Changing an antibody Fv at its interface with thioredoxin

The target is a thioredoxin from Myxococcota, one of a family of small proteins that reduce disulfide bonds. The site combines a largely nonpolar patch between helices with charged residues on the neighboring strand and loops.

Target sequence: MSIADQLFASPGLTVVDFTAAWCGPCRQLAPVLHEIEQAYAGRARVVEVDTDEEPALAQAFRVTAMPTVVLLRDGREVGRFVGARPKKFVVGVVERALAGDVAIASP

Starting antibody Fv: VH: EVKLEESGGGLVQPGGSMKLSCVASGITFSDYAISWVRQSPEKGLEWVAEIGTKKSNYATHYAASVKGRFTISRDDSKSSVYLQMNNLRPEDTGIYYCTTIRGGIGAFKYWGQGTSLTVSS VL: DIVLTQSPASLAVSLGQRATISCRASESLRDFSLNLLNWFQQRPGQPPKLLIYAGLLLASGVPARFSGSGSGTDFSLNIHPMEEDDTAMYFCQQSRSDRHTFGGGTKLEIK

Co-folded model of the target and the binder:
């Protein structure tokens, strides 16, 4: 089963981190998303997608900059943000997505 | 192994009624929205009806051509979906498939083998 | 309802060559970033089989010679190289609307 199939079949909230090994800001975001994964265990999943390994998936989600974080609710995008962001911002986006709202990212 | 098995098709006169059943195994049935899709030589593949999961409060949707005549229902304890068809017309003739959707993408991943319905005088 | 128009209705392609099937939607199939268009193959006597979803993603077990492209209202399914097993009907399907619709189908066969 491909990572794409798993993302679209996953129930509930999935936080998808489109990233790359060469991406400096992605390294800044990774520990923030690790903290989110721990804090929201059972309520949300965090999945890392390497855009060099998954170019079709990045293309399908129209990822044009790294990092891009996409929020999926029951396999459907409900919002996204671009760039490394502090934990408080990411928590806010996750909480809005869990509440059923659209998570709109400021560029 | 995922398996969907339709039953209940046959011959019926115009204006008649028929109930189709579909039983699923090899999946967590309650996680899937279920659709009926029919196929005829004249019209090709045509989506007919869909019933959602508990999360959607079992929301139902119907194609315009069948709304008011067909009723979709499900029984998650039996891993089964049903299509009650009333006031049947010759245009309803075809092979009826049950099929599954999971997630927001709306792709029909698992299909049964189909059950044949013929509406003819 | 969203109308999906496939072209051509029938196509014959030599072994090893490229087959291209088009699907045009009466309105955009885009929801946020994703294009909610899927492609199916149906061999004689069989139910449809999912090939491509979200416009370009391969379903599990589908060979890489199948590819999808396009965005918004215009989509294509490509098969390269064409193989004998690819003789089938092909359908596009949209789920942008709660009332899903299918294209009229394209018959593909070996020339």
């Amino acid at each position: 089963m491909s990572i794409a199939d798993q993302l679209f079949a996953s129930p509930g909230l999935t936080v998808v981190d489109f990233t790359a090994a060469w991406c400096g800001p992605c390294r800044q975001l990774a520990p923030v998303l690790h903290e989110i994964e721990q804090a929201y265990a059972g309520r949300a999943r965090v999945v890392e997608v390497d855009t060099d390994e998954e170019p079709a998936l990045a293309q399908a989600f129209r990822v044009t900059a790294m990092p891009t974080v996409v929020l999926l609710r029951d396999g459907r995008e409900v919002g996204r943000f671009v760039g490394a962001r502090p934990k408080k911002f990411v928590v806010g986006v996750v909480e809005r997505a869990l509440a059923g709202d659209v998570a709109i990212a400021s560029p | 192994e995922v398996k969907l098995e339709e039953s209940g098709g046959g011959l019926v006169q115009p204006g008649g009624s028929m109930k189709l059943s579909c039983v699923a195994s090899g999946i967590t049935f309650s996680d899937y929205a279920i659709s009926w899709v029919r196929q005829s030589p004249e019209k090709g593949l045509e989506w007919v009806a869909e019933i959602g999961t508990k999360k959607s409060n079992y929301a139902t949707h119907y194609a315009a051509s069948v709304k008011g005549r067909f009723t979709i229902s499900r029984d998650d304890s039996k891993s089964s979906v049903y299509l009650q068809m009333n006031n049947l017309r010759p245009e309803d003739t075809g092979i009826y498939y049950c099929t599954t959707i999971r997630g927001g993408i709306g792709a029909f991943k698992y299909w049964g083998q189909g059950t044949s319905l013929t509406v003819s005088s | 309802d969203i109308v999906l128009t496939q072209s051509p209705a029938s196509l014959a392609v030599s072994l090893g060559q490229r087959a291209t099937i088009s699907c045009r939607a009466s309105e955009s199939l885009r929801d946020f970033s994703l294009n909610l268009l899927n492609w199916f193959q149906q061999r004689p006597g069989q139910p449809p089989k999912l090939l491509i979803y979200a416009g370009l993603l391969l379903a599990s077990g589908v060979p890489a010679r199948f590819s999808g492209s396009g965005s918004g209202t215009d989509f294509s399914l490509n098969i390269h190289p064409m193989e004998e097993d690819d003789t089938a009907m092909y359908f596009c399907q949209q789920s942008r609307s709660d009332r899903h619709t299918f294209g009229g189908g394209t018959k593909l066969e070996i020339k």

Numbering is sequential along each chain and follows no antibody scheme. Binder residues are marked heavy or light, and all others belong to the target. Every structure and outcome here was predicted by a structural model, and none has been checked by experiment.

1. Light D31Y + L34W was predicted to reduce binding sharply. In the starting design, light D31 formed a salt bridge with target R76, and light L34 lay against F8, A60 and F61. The variant could not be placed reliably, so its contacts are unknown. Losing the charge pair or crowding the nonpolar patch with tryptophan may have been responsible. The starting design remained the current lead.

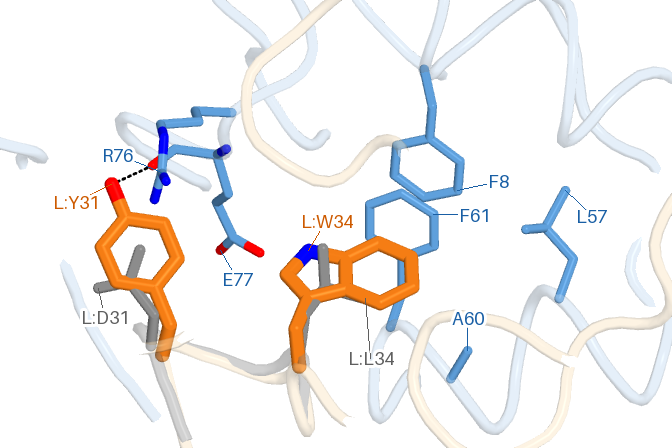
Light L34W + D31Y near target F8, A60, F61 and R76, with old side chains gray, new ones orange and target residues blue. Dashes in these pictures mark polar contacts in a single prediction; the text goes by what most predictions agree on, which may be fewer bonds.

2. With heavy K55Y + light R30K + L34I + Y53L, modelled binding appeared greatly diminished. Heavy Y55 touched target P11 in place of the salt bridge to D74, and light L53 lost the tyrosine's hydrogen bond to D5 and contact with F8. Light I34 kept the leucine's partners, while light K30 still held a positive charge near R62. The lost polar interactions were plausible causes, and the changes were dropped.

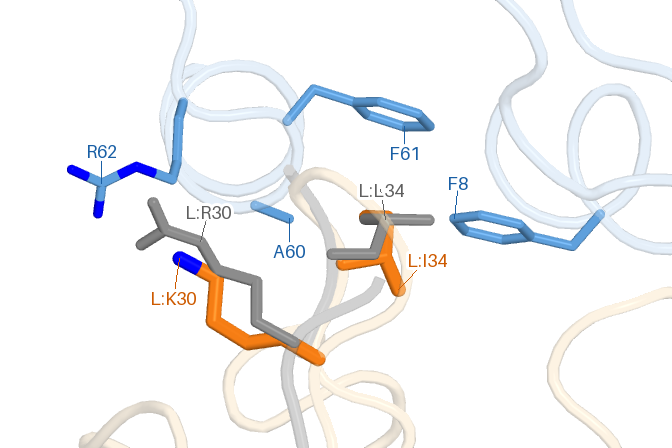
Light L34I + R30K with target F8, A60, F61 and R62.

3. Introduced into the binder, light L56P + S60H gave a lower predicted affinity and was discarded. Light L56 had spanned target A56, Q59 and A60, whereas proline reached only A60. Light H60 lost the serine's faint contact with D5. Proline may have covered the helix less well or constrained the binder's loop.

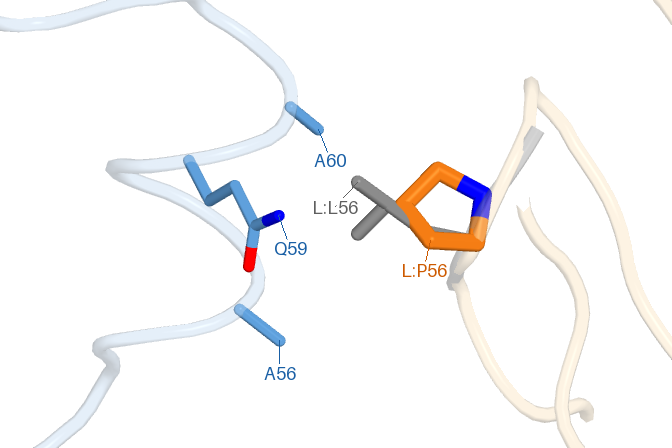
Light L56P with target A56, Q59 and A60.

4. What heavy G103A + light L57G did was cut predicted binding severely, so it too was dropped. Light L57 had rested against target F8, A56, L57 and A60, while heavy G103 only grazed F8 and D74. No dependable pose emerged. Removing a whole side chain from the nonpolar patch seemed the likelier cause.

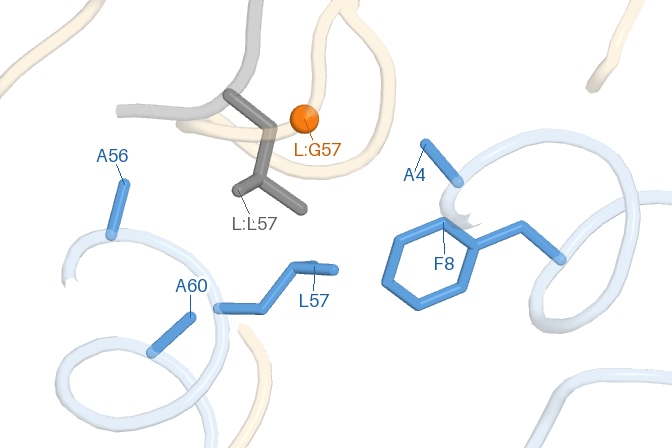
Light L57G with target F8, A56, L57 and A60.

5. In the presence of light F32S + L34V, computed binding appeared diminished, and the current lead stood. Light S32 kept target E77 but lost V78 and V102. Light V34 kept F61 but no longer reached F8 or A60, suggesting that valine was too short there, although the trial did not separate the changes.

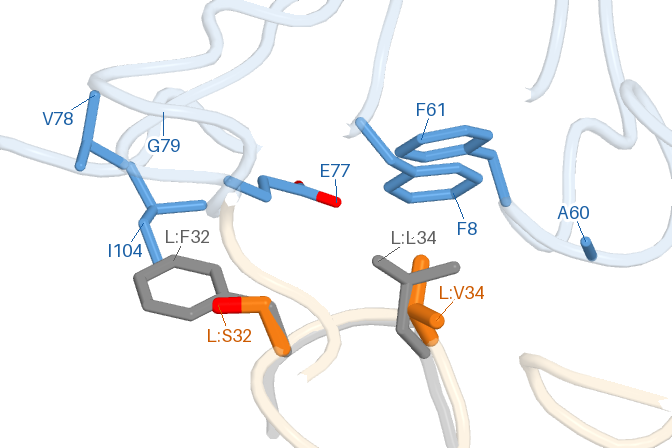
Light L34V + F32S with target F8, A60, F61, E77 and V78.

6. On its own, light D31F gave a badly compromised predicted affinity and was set aside. It removed the salt bridge to target R76, and the variant had no trustworthy placement. The starting design may have depended on that charge pair to hold its orientation.

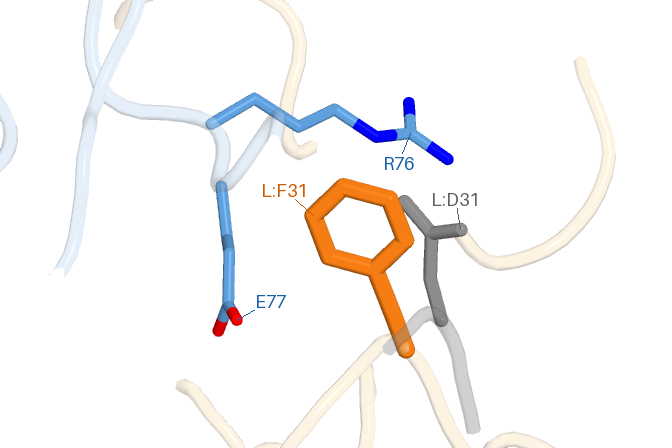
Light D31F, laid onto the earlier design's pose, with target R76 and E77.

7. Heavy G103R + K109F + light R30Q + N35D boosted predicted binding, and the variant became the current lead. Light Q30 stayed against target R62 without the arginine's like charge, and light D35 made a salt bridge to R62 where asparagine had no steady contact. Light S33 traded its packing against R62 for a backbone hydrogen bond, while heavy G104 lost its backbone bond to D74. Neither new heavy side chain engaged the target steadily, so turning repulsion into attraction around R62 probably explained the gain.

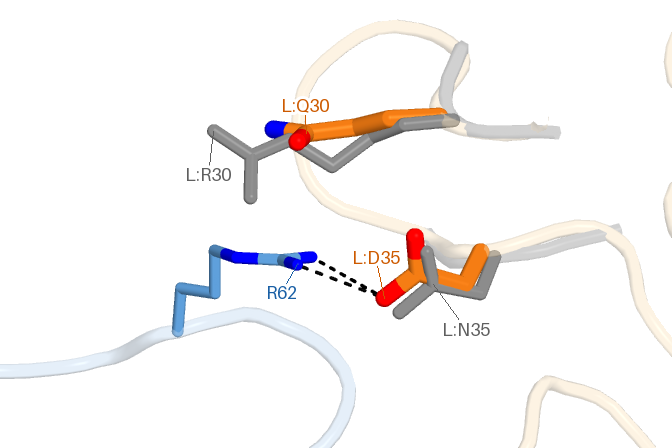
Light R30Q + N35D with target R62.

8. With light F32V added, modelled binding appeared enhanced, and the change was kept. Valine retained target E77 and gave up V78. Elsewhere, light Q30 gained a hydrogen bond to R62, and light L56 lost touch with A56. The smaller side chain may have let its loop settle better against R62.

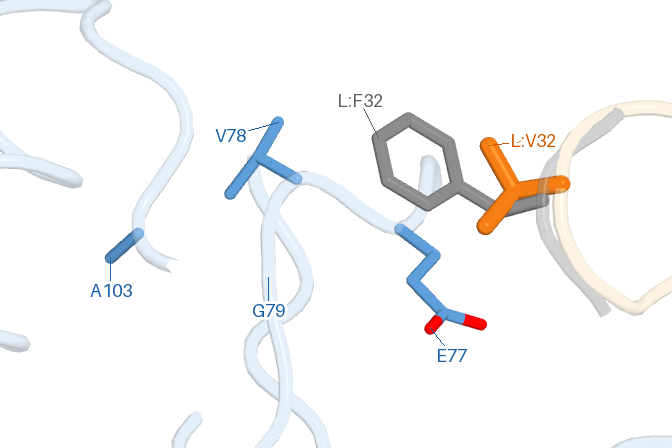
Light F32V with target E77, V78, G79 and A103.

9. Introduced next, light D31F + A59K improved the predicted affinity, and both changes joined the current lead. Light F31 exchanged the salt bridge with target R76 for contact with A105, and light K59 brushed D5, where alanine had no steady partner. Light Y53 gained packing against A4 and D5, and light L56 regained A56. Light D31F had fared badly in trial 6. Perhaps the newer salt bridge to R62 made the old one dispensable, though light A59K may also have contributed.

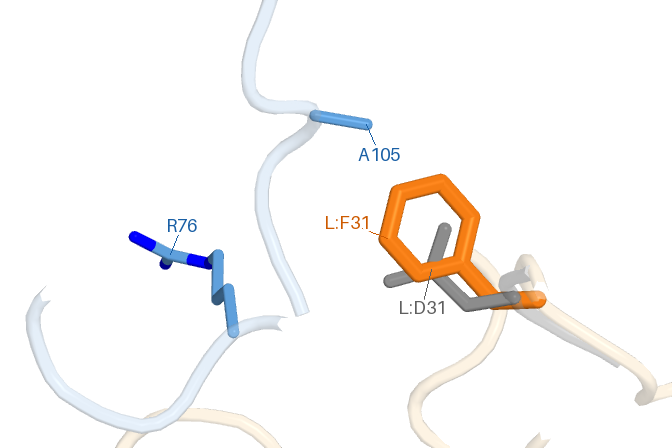
Light D31F with target R76 and A105.

10. Heavy I105T + light L57V left predicted binding essentially as it was, and was not adopted. Heavy T105 touched target F8 as isoleucine had. Light V57 kept target L57 but lost A56 and A60. Light L56 also lost A56, while light S60 picked up M1. A smaller nonpolar residue apparently sufficed at light 57.

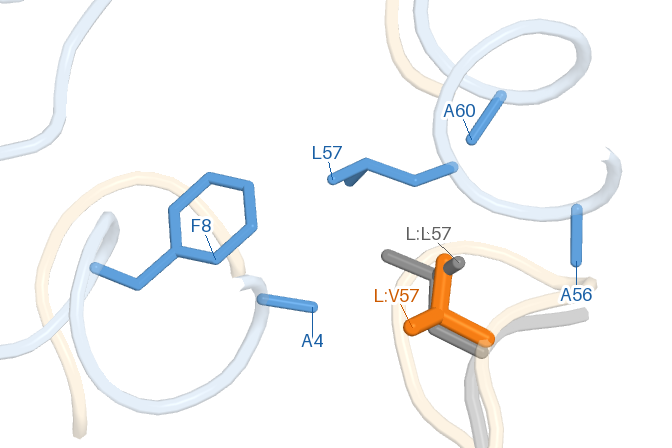
Light L57V with target F8, A56, L57 and A60.

11. In the presence of light Y53V + H100V, computed binding appeared far weaker, and the pair was rejected. Light Y53, a framework residue, had lain against target A4, D5 and F8 and hydrogen bonded to the backbone and side chain of D5. Valine did none of this, although light L57 gained contact with F8. Light 100 had no steady contact before or after, which pointed to the missing tyrosine ring and hydroxyl.

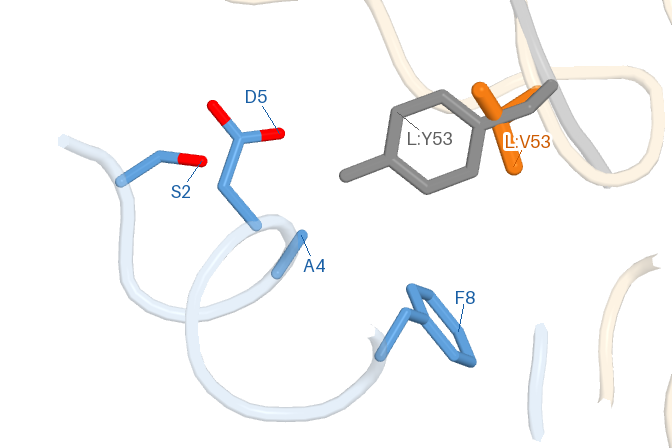
Light Y53V with target S2, A4, D5 and F8.

12. Made alone, light D35G gave a much poorer predicted affinity, so the aspartate stayed. The salt bridge to target R62 vanished, light Q30 lost its hold on the same arginine, and light F31 left A105. These wider losses suggested that light D35 helped position the whole loop, which a flexible glycine could not do.

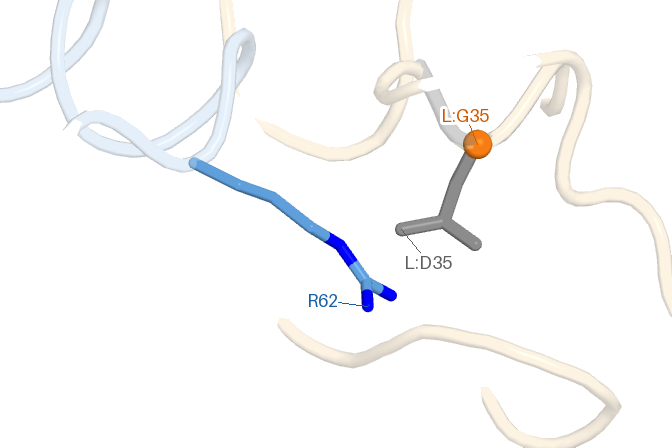
Light D35G with target R62.

13. Heavy R103Y made little difference to predicted binding and was not carried forward. Arginine had only skimmed target F8, D74 and G75, whereas tyrosine lay against R76. The contacts did not explain why this added packing brought no gain.

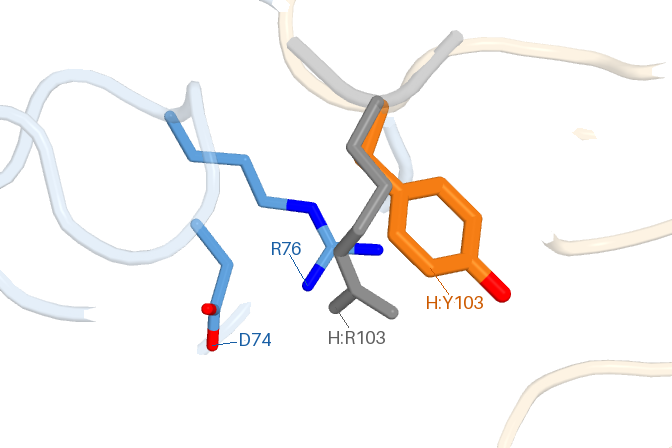
Heavy R103Y with target D74 and R76.

14. With light V32K + L34F + S60N + D98F, modelled binding appeared greatly reduced, and the current lead stood. Light K32 scarcely reached target E77, which valine had contacted, despite its opposite charge. Light F34 kept F8, A60 and F61. Light N60 gained M1 but kept only the backbone-mediated hydrogen bonds to S2 and D5. Light 98 remained peripheral, and light F31 lost A105. Lost hydrogen bonds or a loop displaced by bulkier residues could have been responsible.

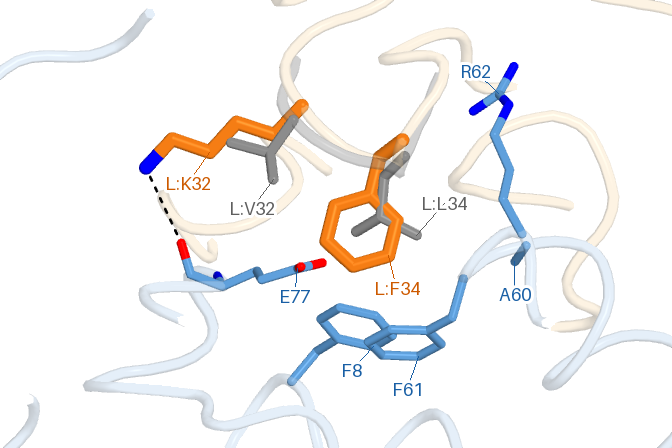
Light L34F + V32K with target F8, A60, F61 and E77.

15. Introduced together, heavy T53I + light L57V roughly conserved the predicted affinity and did not replace the current lead. Heavy 53 made no steady contact in either form. Light V57 again held only target L57, while heavy F109 gained D5 and light S60 gained M1. As in trial 10, valine seemed tolerated.

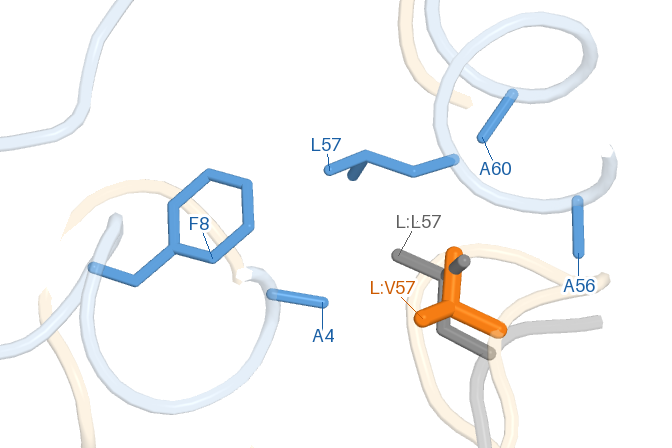
Light L57V with target A4, F8, A56, L57 and A60.

16. What light L57T did was lower predicted binding drastically, so leucine was retained. It had contacted target A56, L57 and A60, but the threonine variant yielded no reliable pose. Threonine is close in size and shape to the tolerated valine, so the likely problem was placing a hydroxyl against a nonpolar surface.

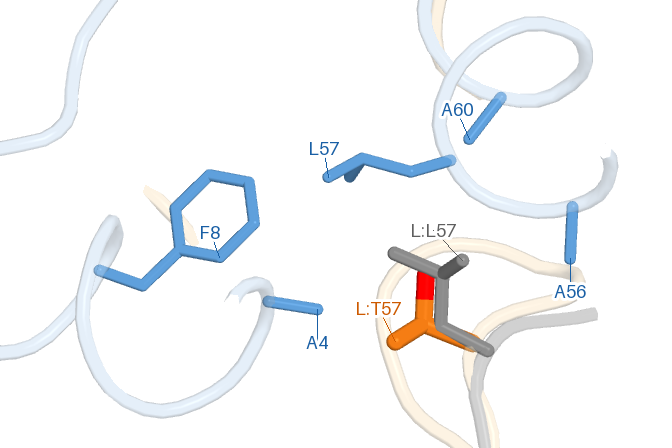
Light L57T, laid onto the earlier design's pose, with target F8, A56, L57 and A60.

17. In the presence of heavy R102S + light L56F + S60T + D98T, computed binding appeared much diminished, and the set was discarded. Heavy R102 had bonded to the backbone of target D5 and touched A9, whereas serine merely grazed F8. Light F56 kept the leucine's partners, light T60 lost the hydrogen bond to the S2 side chain, and light T98 lost faint contacts with S106 and P107. A new salt bridge from light K59 to D5 did not compensate. Losing the arginine's reach was a plausible cause, but was not tested alone.

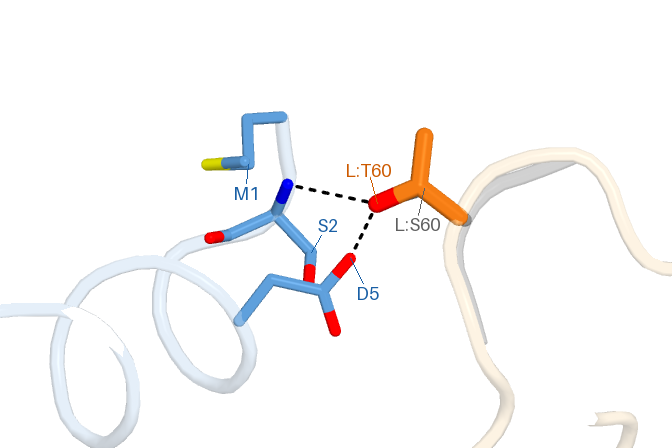
Light S60T with target M1, S2 and D5.

The best design came from trial 9 and was predicted to bind far better than the start. It carried heavy G103R + K109F and light R30Q + D31F + F32V + N35D + A59K.

Final sequence: VH: EVKLEESGGGLVQPGGSMKLSCVASGITFSDYAISWVRQSPEKGLEWVAEIGTKKSNYATHYAASVKGRFTISRDDSKSSVYLQMNNLRPEDTGIYYCTTIRRGIGAFFYWGQGTSLTVSS VL: DIVLTQSPASLAVSLGQRATISCRASESLQFVSLDLLNWFQQRPGQPPKLLIYAGLLLKSGVPARFSGSGSGTDFSLNIHPMEEDDTAMYFCQQSRSDRHTFGGGTKLEIK

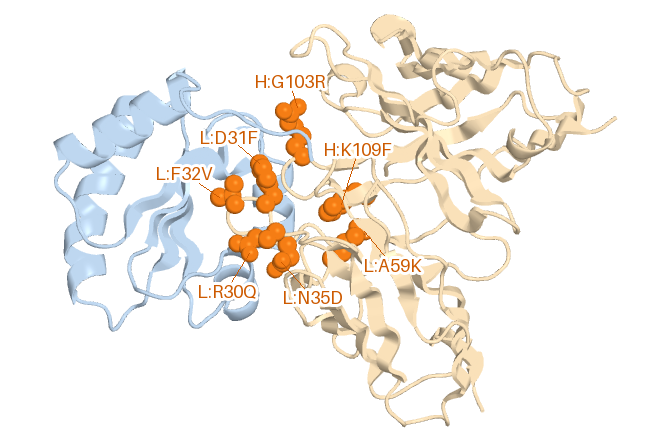
The whole final complex, with the target pale blue, the binder pale orange and side chains that differ from the start as orange spheres.

The predictions favor an interface carried mainly by the light chain. Target R62 is best met by an acidic residue at light 35 and a neutral hydrogen bonding residue at light 30. In that setting, a small valine at light 32 suits E77, and phenylalanine at light 31 can reach A105. The patch formed by target F8, A56, L57, A60 and F61 favors leucines at light 34, 56 and 57, with valine tolerated at the last. Near the target's N terminus, light Y53, light S60 and heavy R102 supply hydrogen bonds, while elsewhere light S33 bonds to E77 and R80, and heavy K55 pairs with D74.

The predictions argue most directly against removing the acid at light 35 or putting a polar residue at light 57. With less certainty, because those changes came in groups, they also disfavor positive charge beside R62, replacing light L34, and shortening light Y53 or heavy R102.